The target is a tetracyclin repressor-like C-terminal domain-containing protein from Eubacteriales.

Target sequence: MSSFEQAPGKEQGARLLELLLQSLEQWQKVSSRPDAVACAAFLHGQIYGLATALRLFFPGPGNLGEQAALALRPLLTQHHCDCAPANKKGDL

Starting nanobody, numbered sequentially along the chain: QVQLVESGGGLVQAEGSLRLSCLVSGDVFNLNIVGWYRQAPGKQREFVARILGEDFTSYADSVRGRFTISKDNSKKTLYLQMGSLQPEDTAVYYCRLWTYGDYWGQGTQVTVSS

Folding the sequences together gives this model.
Amino acid sequence: MSSFEQAPGKEQGARLLELLLQSLEQWQKVSSRPDAVACAAFLHGQIYGLATALRLFFPGPGNLGEQAALALRPLLTQHHCDCAPANKKGDL
Amino acid sequence: QVQLVESGGGLVQAEGSLRLSCLVSGDVFNLNIVGWYRQAPGKQREFVARILGEDFTSYADSVRGRFTISKDNSKKTLYLQMGSLQPEDTAVYYCRLWTYGDYWGQGTQVTVSS
Repeated sequence: MSSFEQAPGKEQGARLLELLLQSLEQWQKVSSRPDAVACAAFLHGQIYGLATALRLFFPGPGNLGEQAALALRPLLTQHHCDCAPANKKGDL
Repeated sequence: QVQLVESGGGLVQAEGSLRLSCLVSGDVFNLNIVGWYRQAPGKQREFVARILGEDFTSYADSVRGRFTISKDNSKKTLYLQMGSLQPEDTAVYYCRLWTYGDYWGQGTQVTVSS
């Protein structure tokens, strides 16, 4: 089968990565605000969901999934998810 | 390891143009997620423009149509062409690279006089 199926997905993958980066930057702005806890939690979930999707559709070294994981690293080292005791959501 | 050095800042009159450069050096080179940010006095650092992959660009609304981001992989250099400059564009401009780490330059001052 032709590479057509991979080429259109690459452009849409870049759009998803851009949304992830915008969401991460918004999260960084609101995560220090005590009046924005719900917004920070929503952005946290959106960021992880986008990163998971990018890892699924664009696997392998140097691809968008890896770039998404690298972009997440400041969030992972700065913020510890405490979902396990309170909500039983899975870990990433 | 990886270092980013901005240049091309300076004083320019309103409606003028300026071109910033960011030279990337070090052991690891990958310009797939690169961008420009700026910080005006007393304000938070804000996004200006970004390249994802080969040619996907994104701009903050405040600079769209006036600024153009580009890169030259062979020279390991990121550029920001700034046109129609206004006093509100006065800031320290930083380049940023995501690769196997998150790297920032030290910044270059752009001052736009009216």

All structures and binding changes here come from computational prediction rather than measurement.

Carrying I33T/R50K/F56I, the nanobody is predicted to bind less well than the starting design. Originally, its Ile33 rests against target Leu17 and Gln67, Arg50 forms salt bridges with target Glu18 and Glu25, and Phe56 covers target Ala14, Arg15 and Glu18. The mutant has no reliable placement. Each replacement is smaller and may lose reach, but their effects cannot be separated.

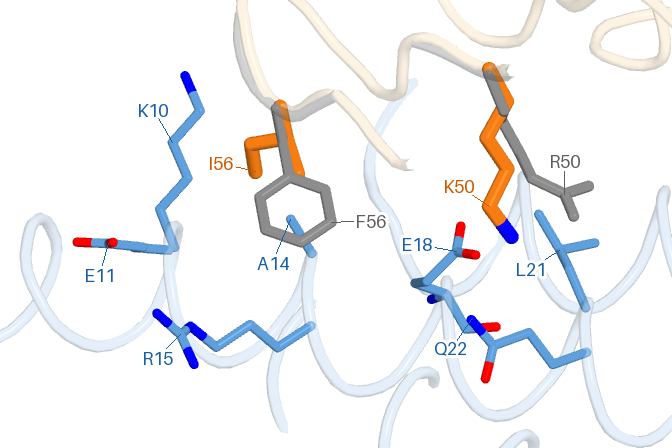
F56I and R50K overlaid on the earlier pose near target Ala14, Arg15, Glu18 and Leu21, with old side chains gray, new ones orange and target residues blue. These views use one predicted model apiece and draw its polar contacts as dashes; a bond that most other predictions lack is treated as absent in the text.

For N32A/R96L, predicted binding is weaker than for the starting sequence, which remains the working design. Binder Asn32 only grazes target Gly62 and Gln67, whereas Arg96 pairs with target Glu25. No dependable pose emerges, and the loss of that charge pair is the likelier cause.

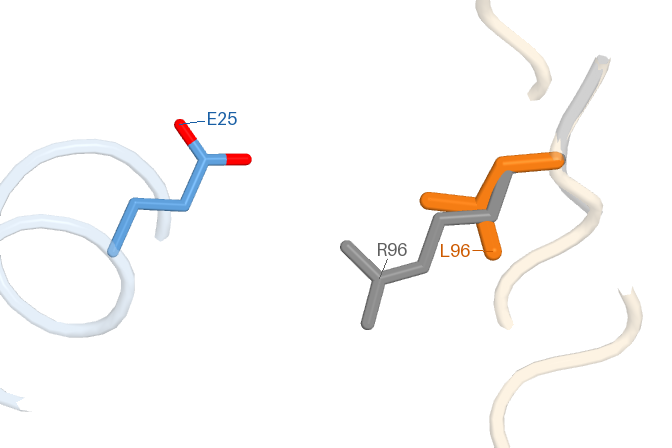
R96L overlaid on the earlier pose beside target Glu25.

Grafting F56H onto the working design loosens its predicted grip. The CDR2 phenylalanine lies across target Ala14, Arg15 and Glu18, and with histidine the binding mode becomes uncertain. This helical surface may need a larger, more hydrophobic ring than imidazole.

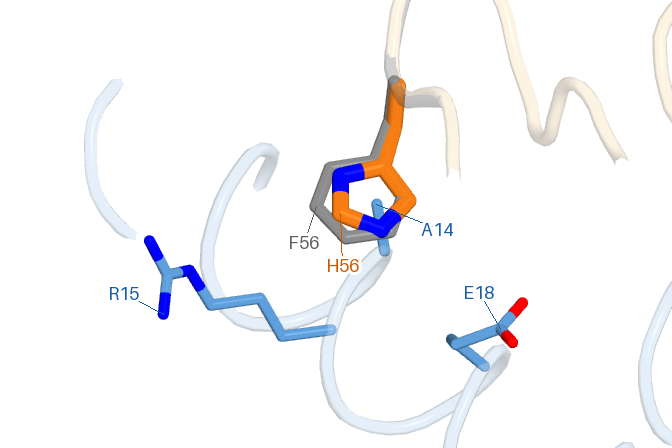
F56H overlaid on the earlier pose against target Ala14, Arg15 and Glu18.

With R50I/R96Y, the modelled complex seems more loosely bound. Both binder arginines pair with target Glu25, and Arg50 also reaches Glu18. The mutant finds no convincing pose, plausibly because neutral side chains leave these carboxylates without counter-charges.

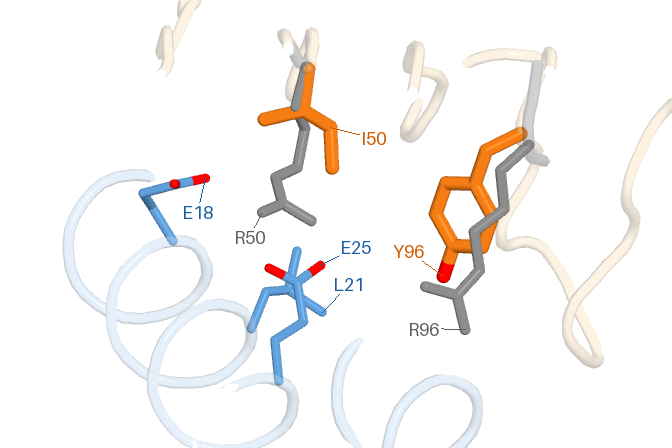
R50I and R96Y overlaid on the earlier pose near target Glu18, Leu21 and Glu25.

The computed verdict on N32I/S58N/T99R is detrimental. Binder Asn32 and Thr99 sit at the fringe, while Ser58 hydrogen-bonds to target Glu18. The mutant cannot be placed reliably. Disturbing that bond or crowding the edge with larger side chains could each be responsible.

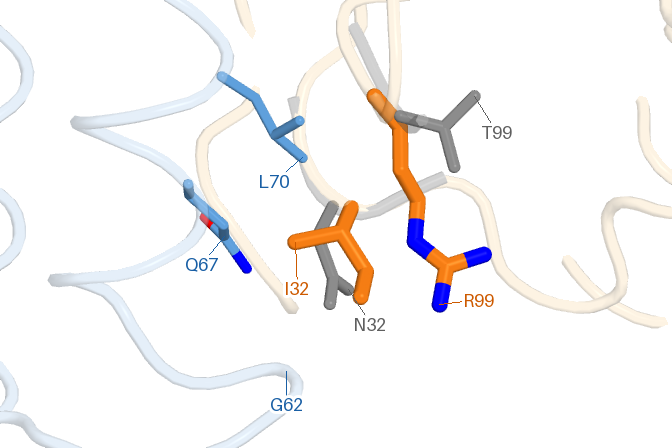
N32I and T99R overlaid on the earlier pose near target Gly62, Gln67 and Leu70.

Carrying T99S, the binder is essentially unchanged in predicted binding. Threonine and serine alike merely brush target Leu70, so the methyl group at this CDR3 position seems to add little. Thr99 stays.

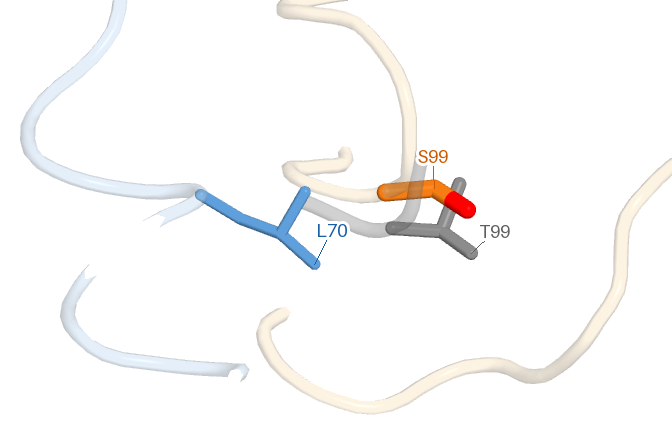
T99S beside target Leu70.

The F56L/R96N/Y100K mutant is expected to bind less strongly than the working design. It gives up the binder's ring over target Ala14 and Arg15, the Arg96 salt bridge to target Glu25, and a light Tyr100 touch on target Leu70. Its pose is unresolved, and the ring and the charge are the main suspects.

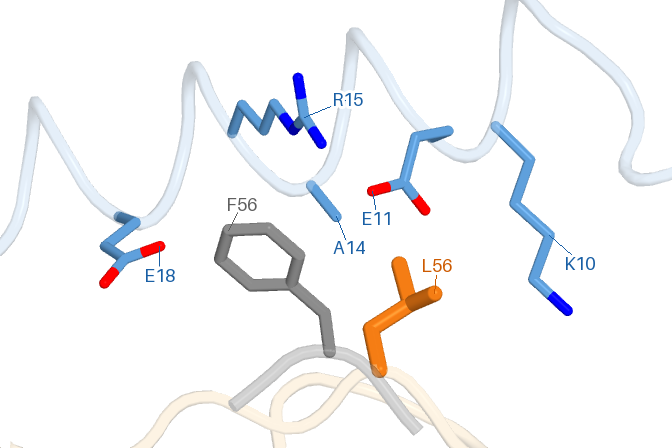
F56L near target Ala14, Arg15 and Glu18.

Grafting L52I onto the working design improves its predicted grip. In CDR2, leucine contacts target Leu17, Glu18 and Leu21, while isoleucine keeps Leu17 and Glu18 and trades Leu21 for Ala14. Branching closer to the backbone may fit this stretch of helix more snugly. The mutant becomes the working design.

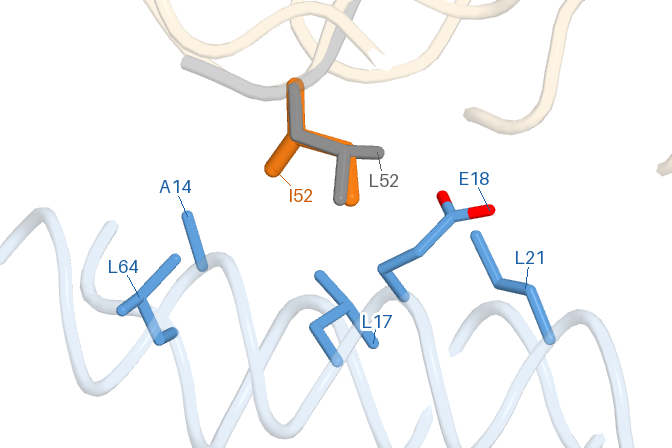
L52I among target Ala14, Leu17, Glu18 and Leu21.

With I52W, the modelled complex seems far more loosely bound. The isoleucine's fit against target Ala14, Leu17 and Glu18 gives way to an uncertain pose. A site that accepts leucine and isoleucine probably lacks room for an indole.

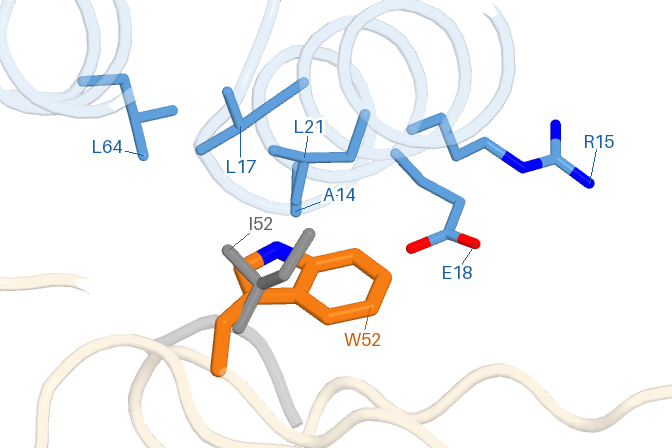
I52W overlaid on the earlier pose near target Ala14, Leu17, Glu18 and Leu21.

Y100F is computed to be inconsequential. In the working design, Tyr100 now leans on target Leu70, whereas phenylalanine makes a backbone hydrogen bond to target Arg73. The hydroxyl appears dispensable, and the mutation is not kept.

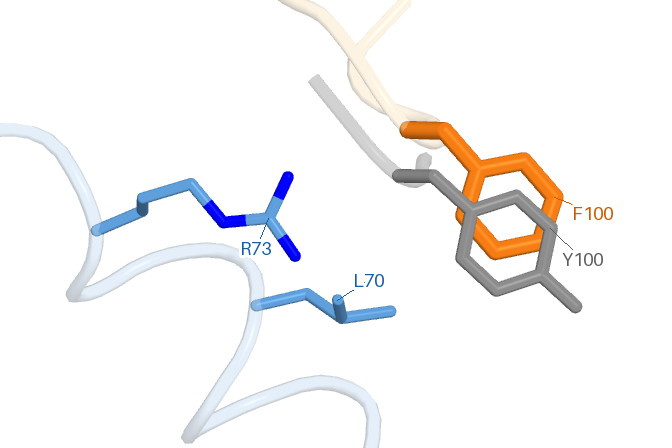
Y100F near target Leu70 and Arg73.

Carrying W98Y/Y100D, the binder is improved in predicted binding. Tyr98 preserves the tryptophan's packing against target Leu21 and Ala71, and Asp100 exchanges the Leu70 contact for a backbone hydrogen bond to target Arg73. Phe100 makes that bond without benefit, so the smaller ring at 98 or an acid near Arg73 may matter more. Both mutations are carried forward.

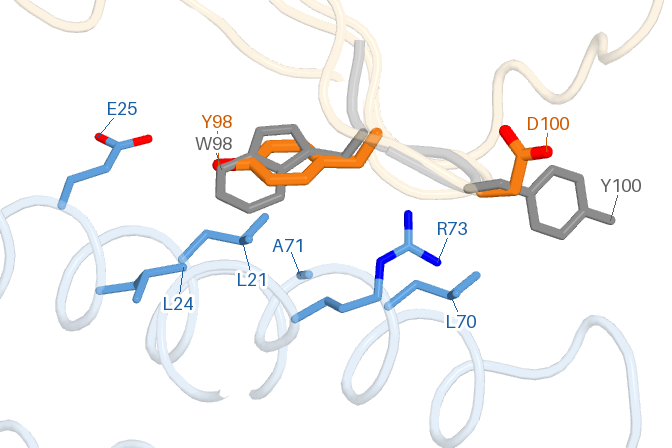
W98Y and Y100D near target Leu21, Glu25, Leu70, Ala71 and Arg73.

For F56Y/T99Y/D102S, predicted binding is stronger than for the working design. Binder Tyr56 keeps the phenylalanine's contacts and extends to target Glu11. Position 99 still just skims target Leu70, and 102 makes no lasting contact before or after. Meanwhile, binder Tyr98 gains a hydrogen bond to target Glu25. The wider coverage and this bond could explain the gain, though no mutation is isolated, and all three are adopted.

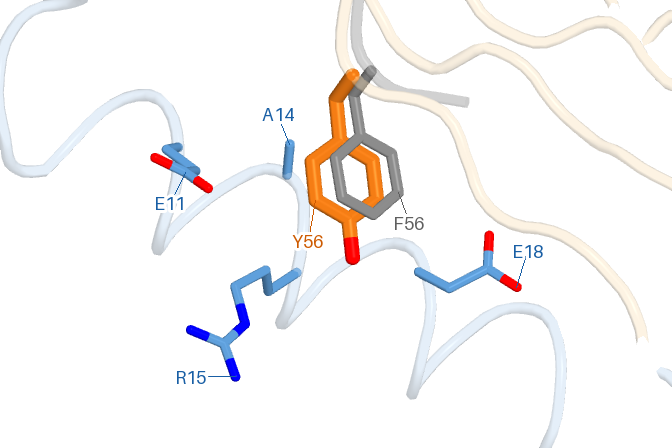
F56Y against target Glu11, Ala14, Arg15 and Glu18.

Grafting Y56S/S58T/D100N onto the working design greatly loosens its predicted grip. Binder Ser56 retains only a faint touch on target Ala14, and Thr58 meets target Glu18 without serine's hydrogen bond. Tyr98 also loses target Ala71. Asn100 does contact and hydrogen-bond to target Arg73, which Asp100 only grazes at this stage, but that apparently cannot offset the losses in CDR2.

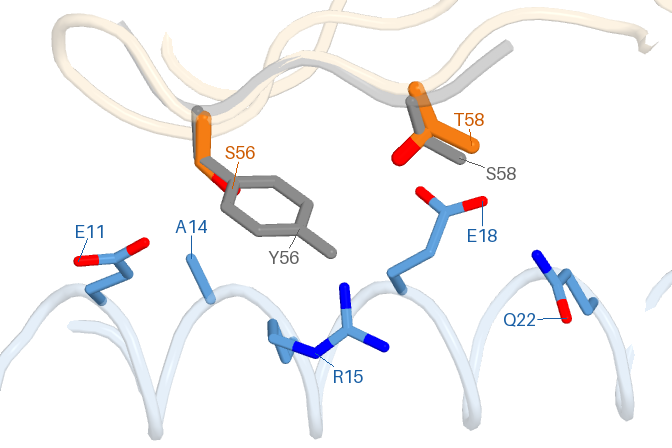
Y56S and S58T near target Glu11, Ala14, Arg15 and Glu18.

With Y98L, the modelled complex seems more loosely bound. Leucine keeps the contact with target Ala71 but loses both Leu21 and the hydrogen bond to Glu25. Since tryptophan and tyrosine both reach Leu21, an aromatic ring seems needed to span this patch.

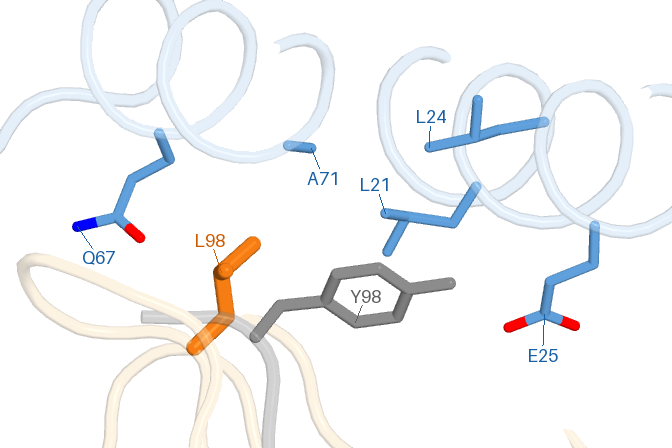
Y98L among target Leu21, Glu25 and Ala71.

The computed verdict on R50H/S58H/D100M is strongly detrimental. The mutations remove the binder's Arg50 salt bridges to target Glu18 and Glu25, the Ser58 hydroxyl at Glu18, and the acid near target Arg73. No credible pose remains. Histidine, shorter than arginine and mostly neutral, is probably a poor substitute between the glutamates.

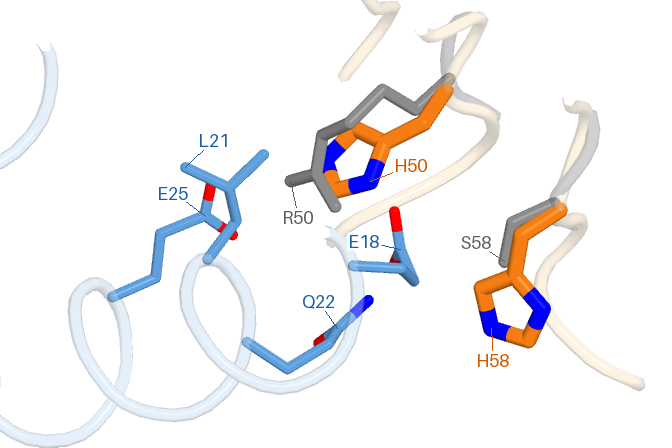
R50H and S58H overlaid on the earlier pose near target Glu18, Leu21 and Glu25.

Carrying F29P/G53S, the binder is predicted to bind better than the working design. Position 29 in CDR1 has no stable target contact either way, and Ser53 adds only a light touch on target Leu64 and Gln67. The clearer changes are in CDR3, where Tyr99 settles onto target Leu70 and Asp100 forms a salt bridge with target Arg73. Proline and the loss of glycine may restrict the loops favorably, but direct contacts do not explain the result. Both mutations are kept.

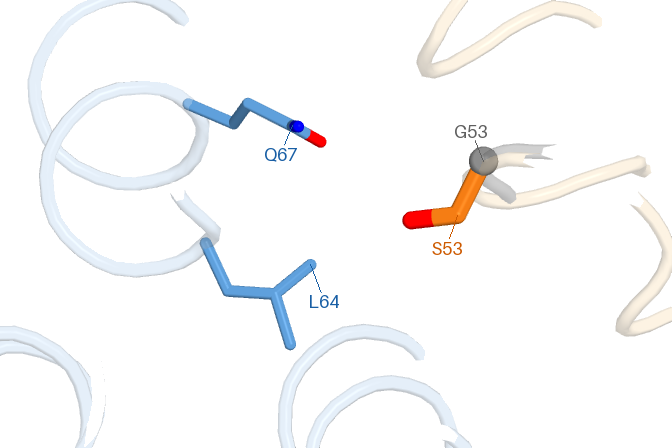
G53S beside target Leu64 and Gln67.

The R50Y/Y99M mutant is expected to bind far less strongly than the working design. Binder Arg50 had paired with target Glu18 and Glu25 while resting on Leu21, and Tyr99 had covered target Leu70. The placement is now uncertain. Every mutant lacking Arg50 has fared worse, which points to that residue, although it is never changed alone.

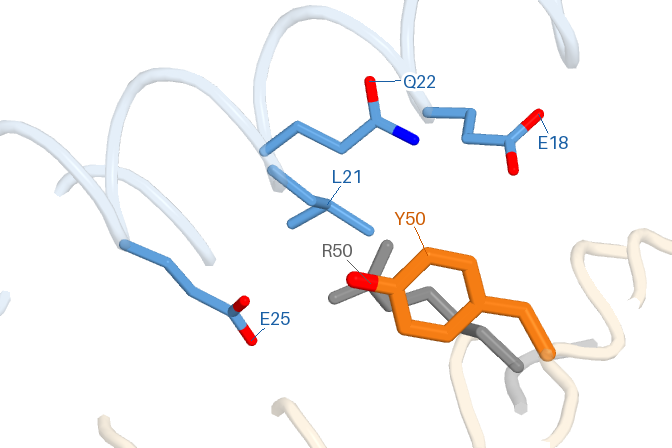
R50Y near target Glu18, Leu21 and Glu25.

Grafting Y56E/D100G onto the working design sharply loosens its predicted grip. Glutamate replaces the binder's ring with a negative charge near target Glu11 and Glu18, and glycine removes the salt bridge to target Arg73. Repulsion, lost packing and a more flexible CDR3 could all contribute to the lack of a settled pose.

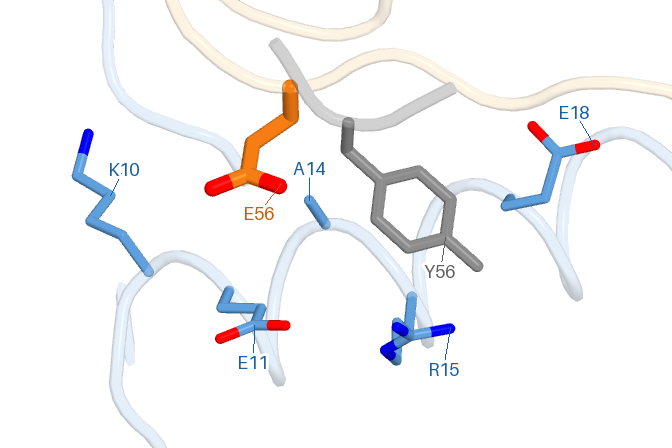
Y56E near target Glu11, Ala14, Arg15 and Glu18.

With S53A/Y99R, the modelled complex seems much more loosely bound. Binder Ala53 stays peripheral, brushing target Lys10, Leu64 and Gln67. Arg99 trades packing on target Leu70 for a main-chain hydrogen bond with Ala71, and binder Gly101 loses its main-chain bond to Leu70. In CDR2, Ile52 gains target Leu21 while Arg50 packs less against Glu18. The pattern suggests a displaced CDR3, perhaps because arginine is ill suited to a site near target Leu70 and Arg73.

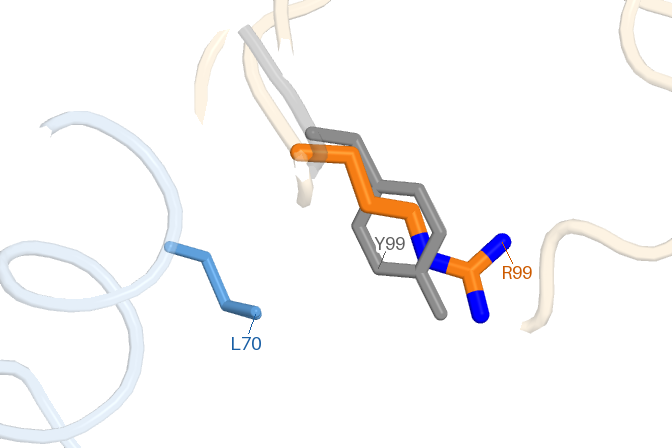
Y99R beside target Leu70.

The best design overall combines F29P/L52I/G53S/F56Y/W98Y/T99Y/Y100D/D102S. It has a confidently modelled interface and is predicted to bind far better than the starting nanobody.

Final sequence: QVQLVESGGGLVQAEGSLRLSCLVSGDVPNLNIVGWYRQAPGKQREFVARIISEDYTSYADSVRGRFTISKDNSKKTLYLQMGSLQPEDTAVYYCRLYYDGSYWGQGTQVTVSS

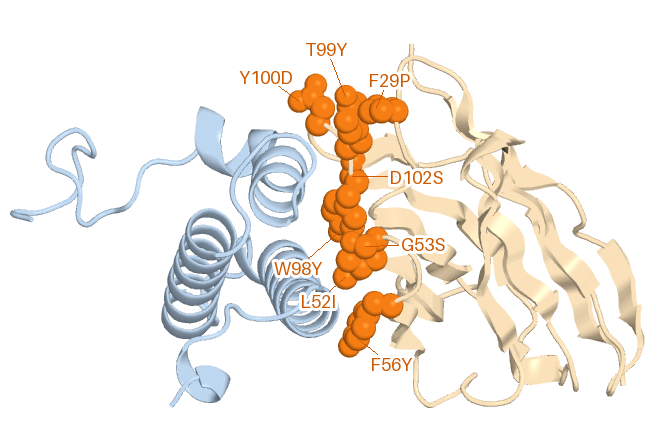
The whole final complex, with the target pale blue, the binder pale orange and side chains that differ from the start as orange spheres.

The predictions favor a binder that meets target Glu18 and Glu25 with arginines at 50 and 96, supported by hydrogen bonds from Ser58 to Glu18 and from Tyr37 and Tyr98 to Glu25. Around these, they favor close packing: binder Ile33 on target Leu17 and Gln67, a compact Ile52 on Ala14, Leu17 and Glu18, a six-membered aromatic ring at 56 along the helix from Glu11 to Glu18, and another at 98 over Leu21, Leu24 and Ala71. At the CDR3 edge, the best model places Tyr99 on target Leu70, bonds the Gly101 backbone to that same residue, and pairs Asp100 with target Arg73, though positions 99 and 100 tolerate some variation.

The clearest things to avoid, each predicted to weaken binding on its own, are tryptophan at 52, histidine at 56 and leucine at 98. Evidence from combined mutations also argues against replacing Arg50, Arg96 or Ser58, putting aliphatic, small or acidic side chains at 56, or placing arginine at 99.